# Editing an antibody Fv against a Hoeflea rhodanese domain-containing protein

Target, the rhodanese domain-containing protein from Hoeflea: MSQNHNQTSISPVDLANEPDRWIVIDVRKPTARLASGLAMPGAVWRHPFDAANWADAYRGMRVAVCCVHGHEVSQAVRGFMADTGIEAVIVEGGFEAWKAAGLPVTPVERADV

Starting Fv, with heavy (H:) and light (L:) chains each numbered sequentially: VH: EVQLVESGGGLVQPGGSLRLSCAASGFTINGYSIHWVRQAPGKGLEWVGLIDFDTGAIIYDPKFQDRATISADNSKNTAYLQMNSLRAEDTAVYYCARRSDFKLDYWGQGTLVTVSS VL: DIQMTQSPSSLSASVGDRVTITCRASRDIGYGLNWYQQKPGKAPKVLIYYAARLAEGVPSRFSGSGSGTDYTLTISSLQPEDFATYYCLQGYDDPHTFGQGTKVEIK

Here is the predicted structure of the unmutated complex.
């Protein structure tokens, strides 16, 4: 297994500069996604409380986990993934920092409506 | 040090209203969610609702949605629960709690509301 | 609404006993289950979160297990300070919902 990096977070600008290098996982609860109506382009939505069910699919990949502000939810999901040997970083400042940096956004796909 | 202090409880007549306060110190409520939980004498815990400052969401248990209002004043670092049309079964200790890391990690001491003629 | 059913409603036990309390969710809540302890006249205190993670400062005699719909809180060797009421809480979906509680009393 590759462990060449001790990185735990990535800035929105750094993430945007390397879009093909990262898989972005949106772990905002459905309520937060609906309230925003917006997401990072190409991000995959996963329920934060289901990480034990979905995280293994990302083993060996470069994963960035994004919540609203980069606080409790993404830290907890990353912590769970790290505890199970799956490398992940937090998007610094979450989706709100991504928007504040003027980076591209896309409408949320309404699969759950 | 993280603290939450509830206030605004007391004796209220049936049909009345009250507003409870949850004053926070040692952290800024803007980065968290504040939950309201109540407990009638001798009964279990009952979730009332939350205000989530990360998302701006305010969520209620449906049984309270038509007569409860959760709000906050960020300049006072304080959350509020307004209850209207109170009944005897609303007699309870009302707690506020902070959510962090998927858990309600800090709770206030509670404030007693008694609904009685 | 997701309903949480705790079992038993109460139990009597002696110091040193192994105690097991269960919660069943009305549908799959993954790992979105917490356990709280409450002593009379006090606010609740979190013991377990994310189904099995021990909260800071909680003694290792407490453990949680389960996922999906069935969850267990275990106290491996009951201590005098563990006589309390225990609640599960799901936060997977809104509204959040408590179990009805399990009172652990001295035998």
């Amino acid at each position: 297994m590759s462990q060449n990096h001790n990185q735990t977070s990535i800035s929105p600008v750094d993430l945007a500069n390397e879009p093909d290098r990262w898989i972005v996982i949106d772990v905002r609860k459905p309520t937060a996604r609906l309230a925003s109506g917006l997401a990072m382009p190409g991000a995959v939505w996963r329920h934060p409380f289901d990480a034990a069910n979905w995280a293994d699919a990302y083993r060996g990949m470069r994963v960035a986990v994004c919540c609203v502000h980069g606080h409790e939810v993404s830290q907890a999901v990353r912590g769970f993934m790290a505890d199970t040997g799956i490398e992940a970083v937090i998007v610094e400042g979450g989706f709100e920092a991504w928007k504040a940096a003027g980076l591209p956004v896309t409408p949320v796909e309404r699969a759950d409506v | 040090e993280v603290q939450l202090v509830e206030s605004g409880g007391g004796l209220v007549q049936p049909g009345g209203s009250l507003r409870l306060s949850c004053a926070a110190s040692g952290f800024t409520i803007n980065g968290y969610s504040i939950h309201w939980v109540r407990q009638a004498p001798g009964k279990g815990l009952e979730w009332v609702g939350l205000i989530d400052f990360d998302t701006g969401a305010i969520i209620y248990d449906p049984k309270f949605q038509d007569r409860a209002t959760i709000s906050a004043d960020n300049s006072k670092n304080t959350a509020y629960l307004q209850m209207n049309s109170l009944r005897a079964e609303d007699t309870a200790v009302y707690y506020c709690a902070r959510r962090s890391d998927f858990k309600l990690d800090y709770w206030g001491q509670g404030t007693l509301v008694t609904v009685s003629s | 609404d997701i309903q949480m059913t705790q079992s038993p409603s109460s139990l009597s036990a002696s110091v040193g006993d192994r105690v097991t309390i269960t919660c069943r969710a009305s549908r799959d809540i993954g790992y979105g289950l917490n356990w709280y302890q409450q002593k009379p006249g006090k606010a609740p205190k979190v013991l377990i979160y994310y189904a099995a993670r021990l909260a800071e400062g909680v003694p290792s005699r407490f453990s949680g297990s389960g996922s999906g719909t069935d969850y267990t809180l275990t106290i491996s060797s009951l201590q005098p300070e563990d006589f309390a009421t225990y609640y599960c809480l799901q936060g997977y979906d809104d509204p959040h919902t408590f179990g009805q509680g399990t009172k652990v009393e001295i035998k």

All structures and binding outcomes here are in silico predictions from a model, not measurements.

## Variant 1: H:G31S

What does a serine in place of this CDR-H1 glycine do?

Result: The edit is predicted to be neutral, and the starting design remains the incumbent. H:G31 only grazes target H71, and serine brushes H71 and E72. Its hydroxyl finds no hydrogen-bond partner on the target, which may be why little changes.

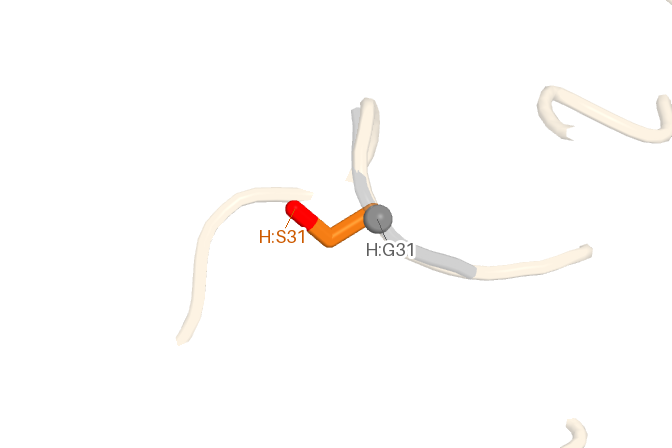
Close-up of H:G31S with the old binder laid onto the new pose, the old side chain gray and the new one orange; target residues, blue in these close-ups, are too distant to be drawn here. Each close-up shows one of several predicted models, with close polar atoms joined by dashes; only those that persist from model to model count as bonds in the text.

## Variant 2: H:G31R

How does a long, positive side chain fare at the same position?

Result: It ranks about level with the incumbent, which stays. Arginine reaches far enough to lie against target H71 but forms no salt bridge. With glycine, serine and arginine all faring alike, this position seems to contribute little.

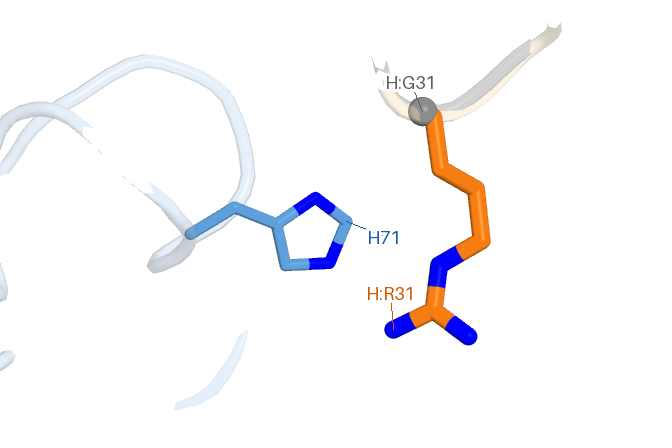
Close-up of H:G31R with target H71.

## Variant 3: L:Y92N

What happens when this CDR-L3 tyrosine becomes asparagine?

Result: The variant is less likely to bind, by the model, and is dropped. L:Y92 rests against H47, F49 and D50 in a target loop and hydrogen-bonds to D50. The variant has no reliable pose from which to read new contacts. Asparagine can hydrogen-bond too, but it probably lacks the reach and broad ring needed to cover this loop.

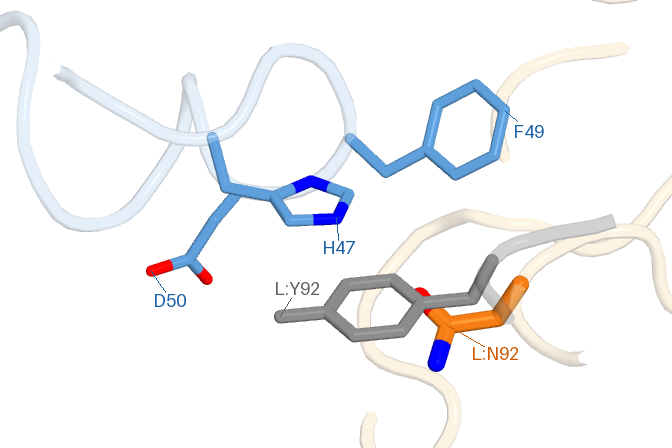
Close-up of L:Y92N with target H47, F49 and D50.

## Variant 4: L:G30L

What comes of replacing this CDR-L1 glycine with leucine?

Result: The edit is predicted to improve binding. Glycine scarcely meets target F49 and D50, whereas leucine settles against both and against H47. The gain plausibly comes from burying more of the loop's ring surfaces under a nonpolar side chain. The design with L:L30 becomes the incumbent.

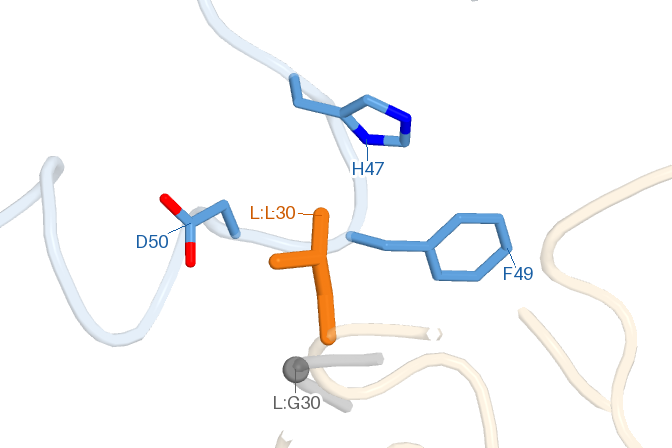
Close-up of L:G30L with target H47, F49 and D50.

## Variant 5: H:R99K, H:F102M and L:R53F

How do two edits in CDR-H3 and one in CDR-L2 work out together?

Result: The combination scores far below the incumbent and is set aside. In the incumbent, H:R99 forms a salt bridge with target E72, while also sitting near the like-charged K29. H:F102 nestles against target P48, F49 and A76, and L:R53 lies on target F80 and pairs with D83.

The model cannot place the variant with confidence. Lysine keeps the charge but loses arginine's flat, branched tip, methionine swaps a rigid ring for a flexible chain, and phenylalanine cannot form a salt bridge. Any of these could matter, and this variant does not separate them.

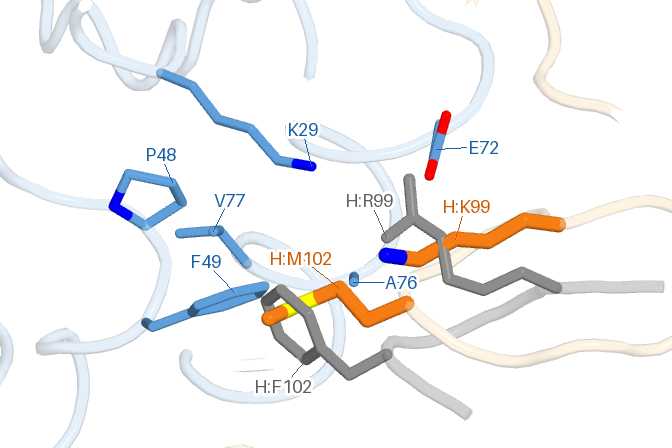
Close-up of H:F102M and H:R99K with target K29, P48, F49, E72, A76 and V77.

## Variant 6: L:Y31L

What if an aliphatic side chain replaces this CDR-L1 ring?

Result: The predicted effect is neutral, so the incumbent stands. The backbone-to-backbone hydrogen bond with target F49 survives, as it needs no particular side chain. Tyrosine leans on target A52, while leucine turns to F49 and F80, apparently an even trade of nonpolar contacts.

The heavy chain adjusts as well. H:Y32 meets target H71, while H:D54 leaves H71 for V68 and changes how it hydrogen-bonds to H69.

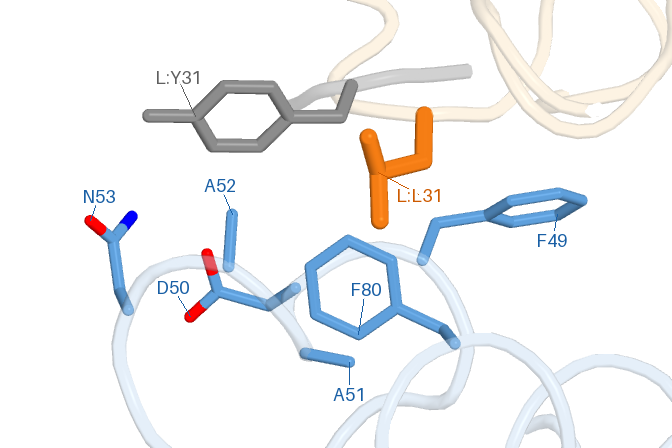
Close-up of L:Y31L with target F49, D50, A51, A52, N53 and F80.

## Variant 7: H:D101G

What follows from removing this CDR-H3 side chain?

Result: The edit is predicted to be strongly deleterious and is not kept. H:D101 makes only glancing contact with target E72 and A76, and the variant yields no dependable pose. Such light contacts do not explain the drop. Glycine may alter the loop's shape or flexibility in this design, but that is conjecture.

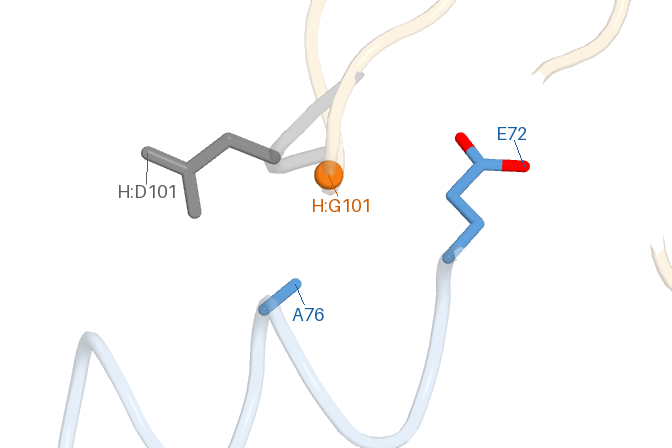
Close-up of H:D101G, laid onto the earlier design's pose, with target E72 and A76.

## Variant 8: H:S33Y

How does tyrosine compare with serine at this CDR-H1 position?

Result: It ranks far worse, leaving the incumbent in place. H:S33 just reaches target E72, and with tyrosine the model finds no convincing pose. A large ring may crowd the space beside the helix carrying E72, so a light contact need not mean room to grow.

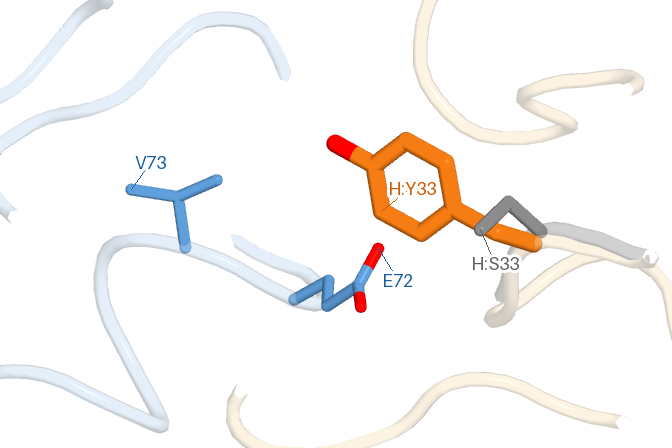
Close-up of H:S33Y, laid onto the earlier design's pose, with target E72 and V73.

## Variant 9: H:D52G, H:D101S and L:G32T

What is the joint effect of these edits in CDR-H2, CDR-H3 and CDR-L1?

Result: By the model, the variant is much less likely to bind, and none of its edits is carried forward. In the incumbent, H:D52 sits near the like-charged target E72, H:D101 skims E72 and A76, and L:G32 skims F49.

Removing acids near E72 might be expected to ease repulsion, yet no trustworthy pose emerges. Altered loop shapes or crowding by the branched threonine could be responsible, but the contacts single out no edit.

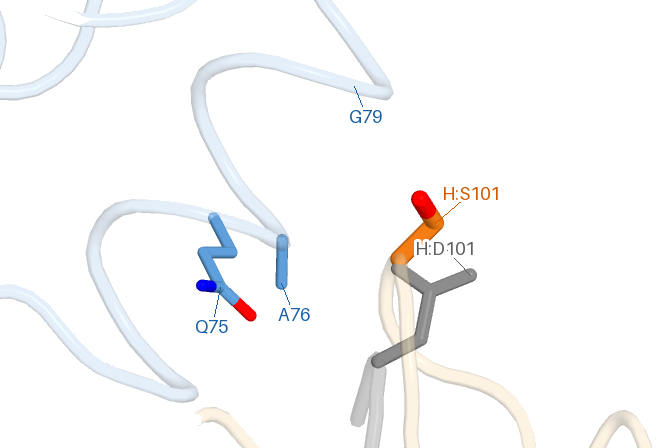
Close-up of H:D101S with target Q75, A76 and G79.

## Variant 10: L:R53S

What does shortening this CDR-L2 arginine to serine do?

Result: The edit is predicted to impair binding, and the arginine stays. L:R53 lies along target F80 and forms a salt bridge with D83 on the same helix. Serine, short and uncharged, keeps no consistent contact with the target. L:Y31 picks up packing against target F49, but that apparently cannot make up for the lost reach and charge.

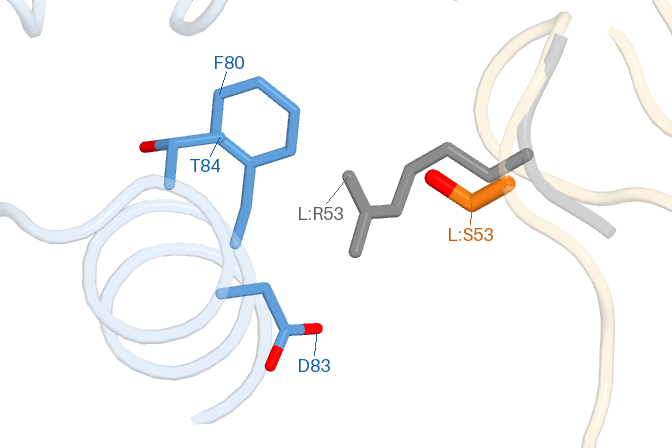
Close-up of L:R53S with target F80, D83 and T84.

## Variant 11: L:Y92D

How does aspartate fare in place of the CDR-L3 tyrosine?

Result: It scores far below the incumbent and is discarded. In the incumbent, L:Y92 covers target H47 and F49, while the aspartate variant has no reliable pose. Like asparagine, aspartate gives up the ring, which suggests that aromatic packing matters here. It may also bring an unwelcome negative charge near target D50.

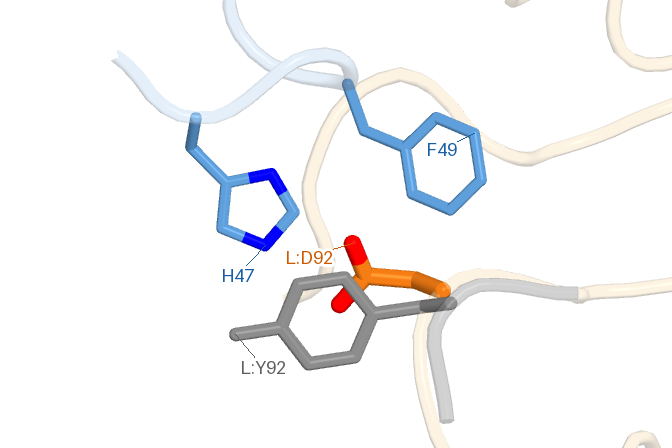
Close-up of L:Y92D with target H47 and F49.

## Variant 12: L:Y31F

What changes when this CDR-L1 tyrosine loses its hydroxyl?

Result: Predicted binding is essentially unchanged, and so is the incumbent. Phenylalanine keeps the backbone hydrogen bond to target F49 and the contact with A52, and adds packing against F49. Since tyrosine, leucine and phenylalanine rank alike, neither the hydroxyl nor the ring appears essential.

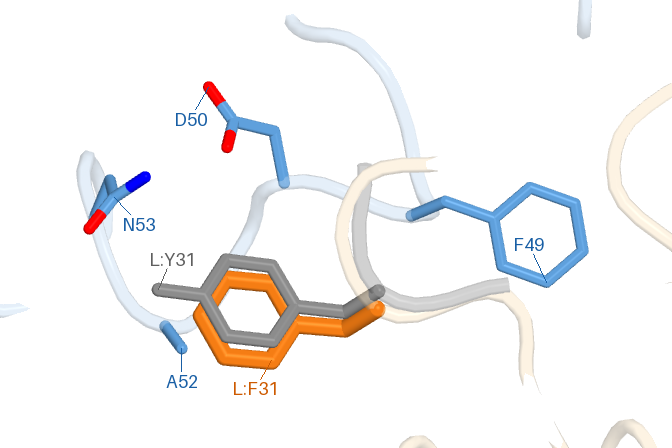
Close-up of L:Y31F with target F49, D50, A52 and N53.

## Variant 13: H:D54N

What happens when this CDR-H2 acid becomes its amide?

Result: The edit is predicted to impair binding severely and is rejected. H:D54 hydrogen-bonds through its backbone to target H69, hydrogen-bonds to the backbone of H71, and rests against H71. With asparagine, the pose is uncertain. The shape is nearly the same, so the likely cause is losing the charge or swapping an acceptor oxygen for a donor group beside the target backbone.

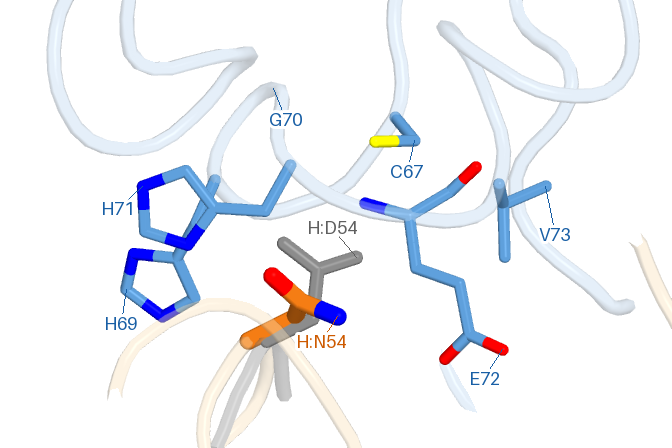
Close-up of H:D54N, laid onto the earlier design's pose, with target C67, H69, G70, H71, E72 and V73.

## Variant 14: H:T55D, L:L30G and L:Y31L

How does a new acid in CDR-H2 combine with a return to glycine and a leucine in CDR-L1?

Result: The variant ranks better and becomes the incumbent, with all three edits. The pose shifts. H:T55 lies against target V68, whereas H:D55 touches and hydrogen-bonds to T31. L:G30 gives up leucine's packing on target H47, F49 and D50, and only grazes F49. L:L31 keeps the backbone bond to F49 and trades A52 for F49 and F80.

Elsewhere, H:D54 loses its backbone bond to target H69 and its packing on H71. H:D52 is no longer close to target E72, but H:D101 now presses against that acid and V73.

Tested singly, L:Y31L is neutral and leucine ranks above glycine at L:30, so H:T55D is a tempting explanation. It is never tested alone, however, and the credit belongs to the combination.

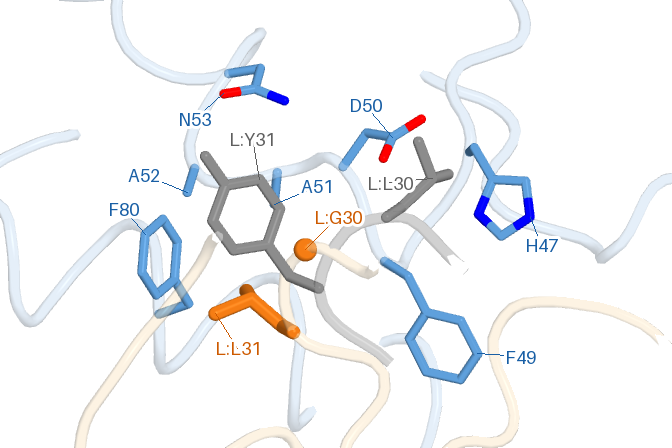
Close-up of L:Y31L and L:L30G with target H47, F49, D50, A51, A52, N53 and F80.

## Variant 15: H:D101G

What does the edit from variant 7 do in the current incumbent?

Result: This time it is predicted to be beneficial, and it is kept. In the shifted pose, H:D101 hydrogen-bonds to the backbone of target E72 and V73 and packs against both, which holds its negative charge close to that of E72. Glycine touches them only lightly. Meanwhile, H:D52 and H:D55 each gain a salt bridge with target K29.

Relief from repulsion and the new charge pairs plausibly outweigh the lost bonds. The same edit ranks far worse in the earlier design, so its effect seems to depend on the surrounding sequence and pose.

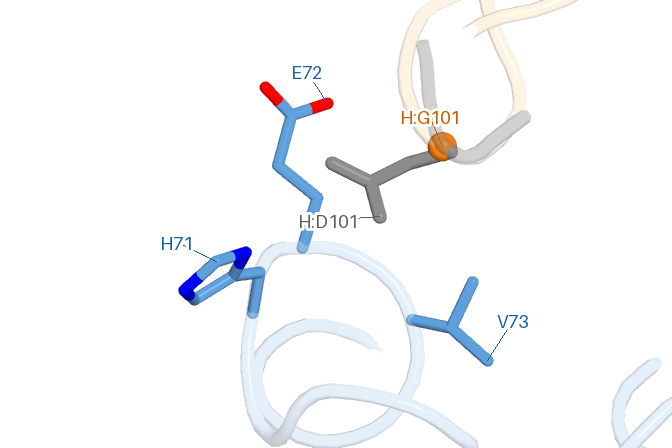
Close-up of H:D101G with target H71, E72 and V73.

## The final design

Variant 15 is the best design overall. It differs from the start by H:T55D, H:D101G and L:Y31L, ranks far better, and has a confidently predicted interface.

Final sequence: VH: EVQLVESGGGLVQPGGSLRLSCAASGFTINGYSIHWVRQAPGKGLEWVGLIDFDDGAIIYDPKFQDRATISADNSKNTAYLQMNSLRAEDTAVYYCARRSGFKLDYWGQGTLVTVSS VL: DIQMTQSPSSLSASVGDRVTITCRASRDIGLGLNWYQQKPGKAPKVLIYYAARLAEGVPSRFSGSGSGTDYTLTISSLQPEDFATYYCLQGYDDPHTFGQGTKVEIK

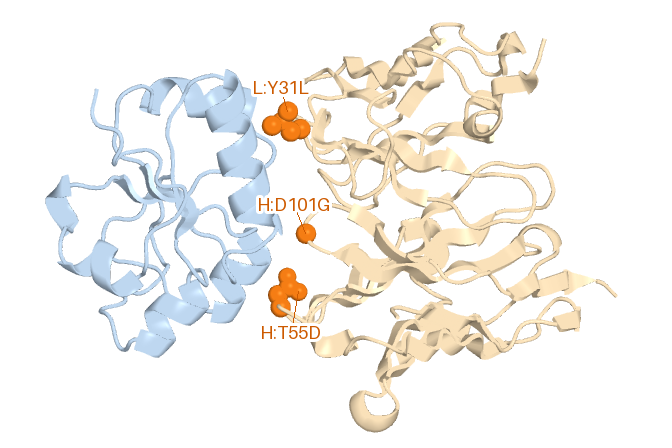
The whole final complex, with the target pale blue, the binder pale orange and the side chains that differ from the start as orange spheres.

## What this target wants from a binder

The predictions favor nonpolar cover for target P48 and F49 and the neighboring helix face from V73 to F80. H:F102, L:Y50 and L:L31 provide it, and the last two also hydrogen-bond to the loop's backbone. Leucine, phenylalanine and tyrosine rank alike at L:31. L:92 is more selective, favoring a tyrosine that packs against target F49 and hydrogen-bonds to D50. Leucine at L:30 helps in the earlier pose, though the final design does without it.

Around this patch, the model favors complementary charges. L:R53 pairs with target D83, and H:K103 pairs with target E72, which also takes a hydrogen bond from H:S100. The acids H:D52 and H:D55 pair with target K29, with H:D55 also bonding to T31.

The predictions argue against small polar residues at L:92, serine at L:53 and, at least in the earlier pose, tyrosine at H:33 or asparagine at H:54. The edits at H:31 offer little. Glycine at H:101 is favored only in the shifted pose, where aspartate presses against target E72, so an edit is worth judging afresh whenever the pose moves.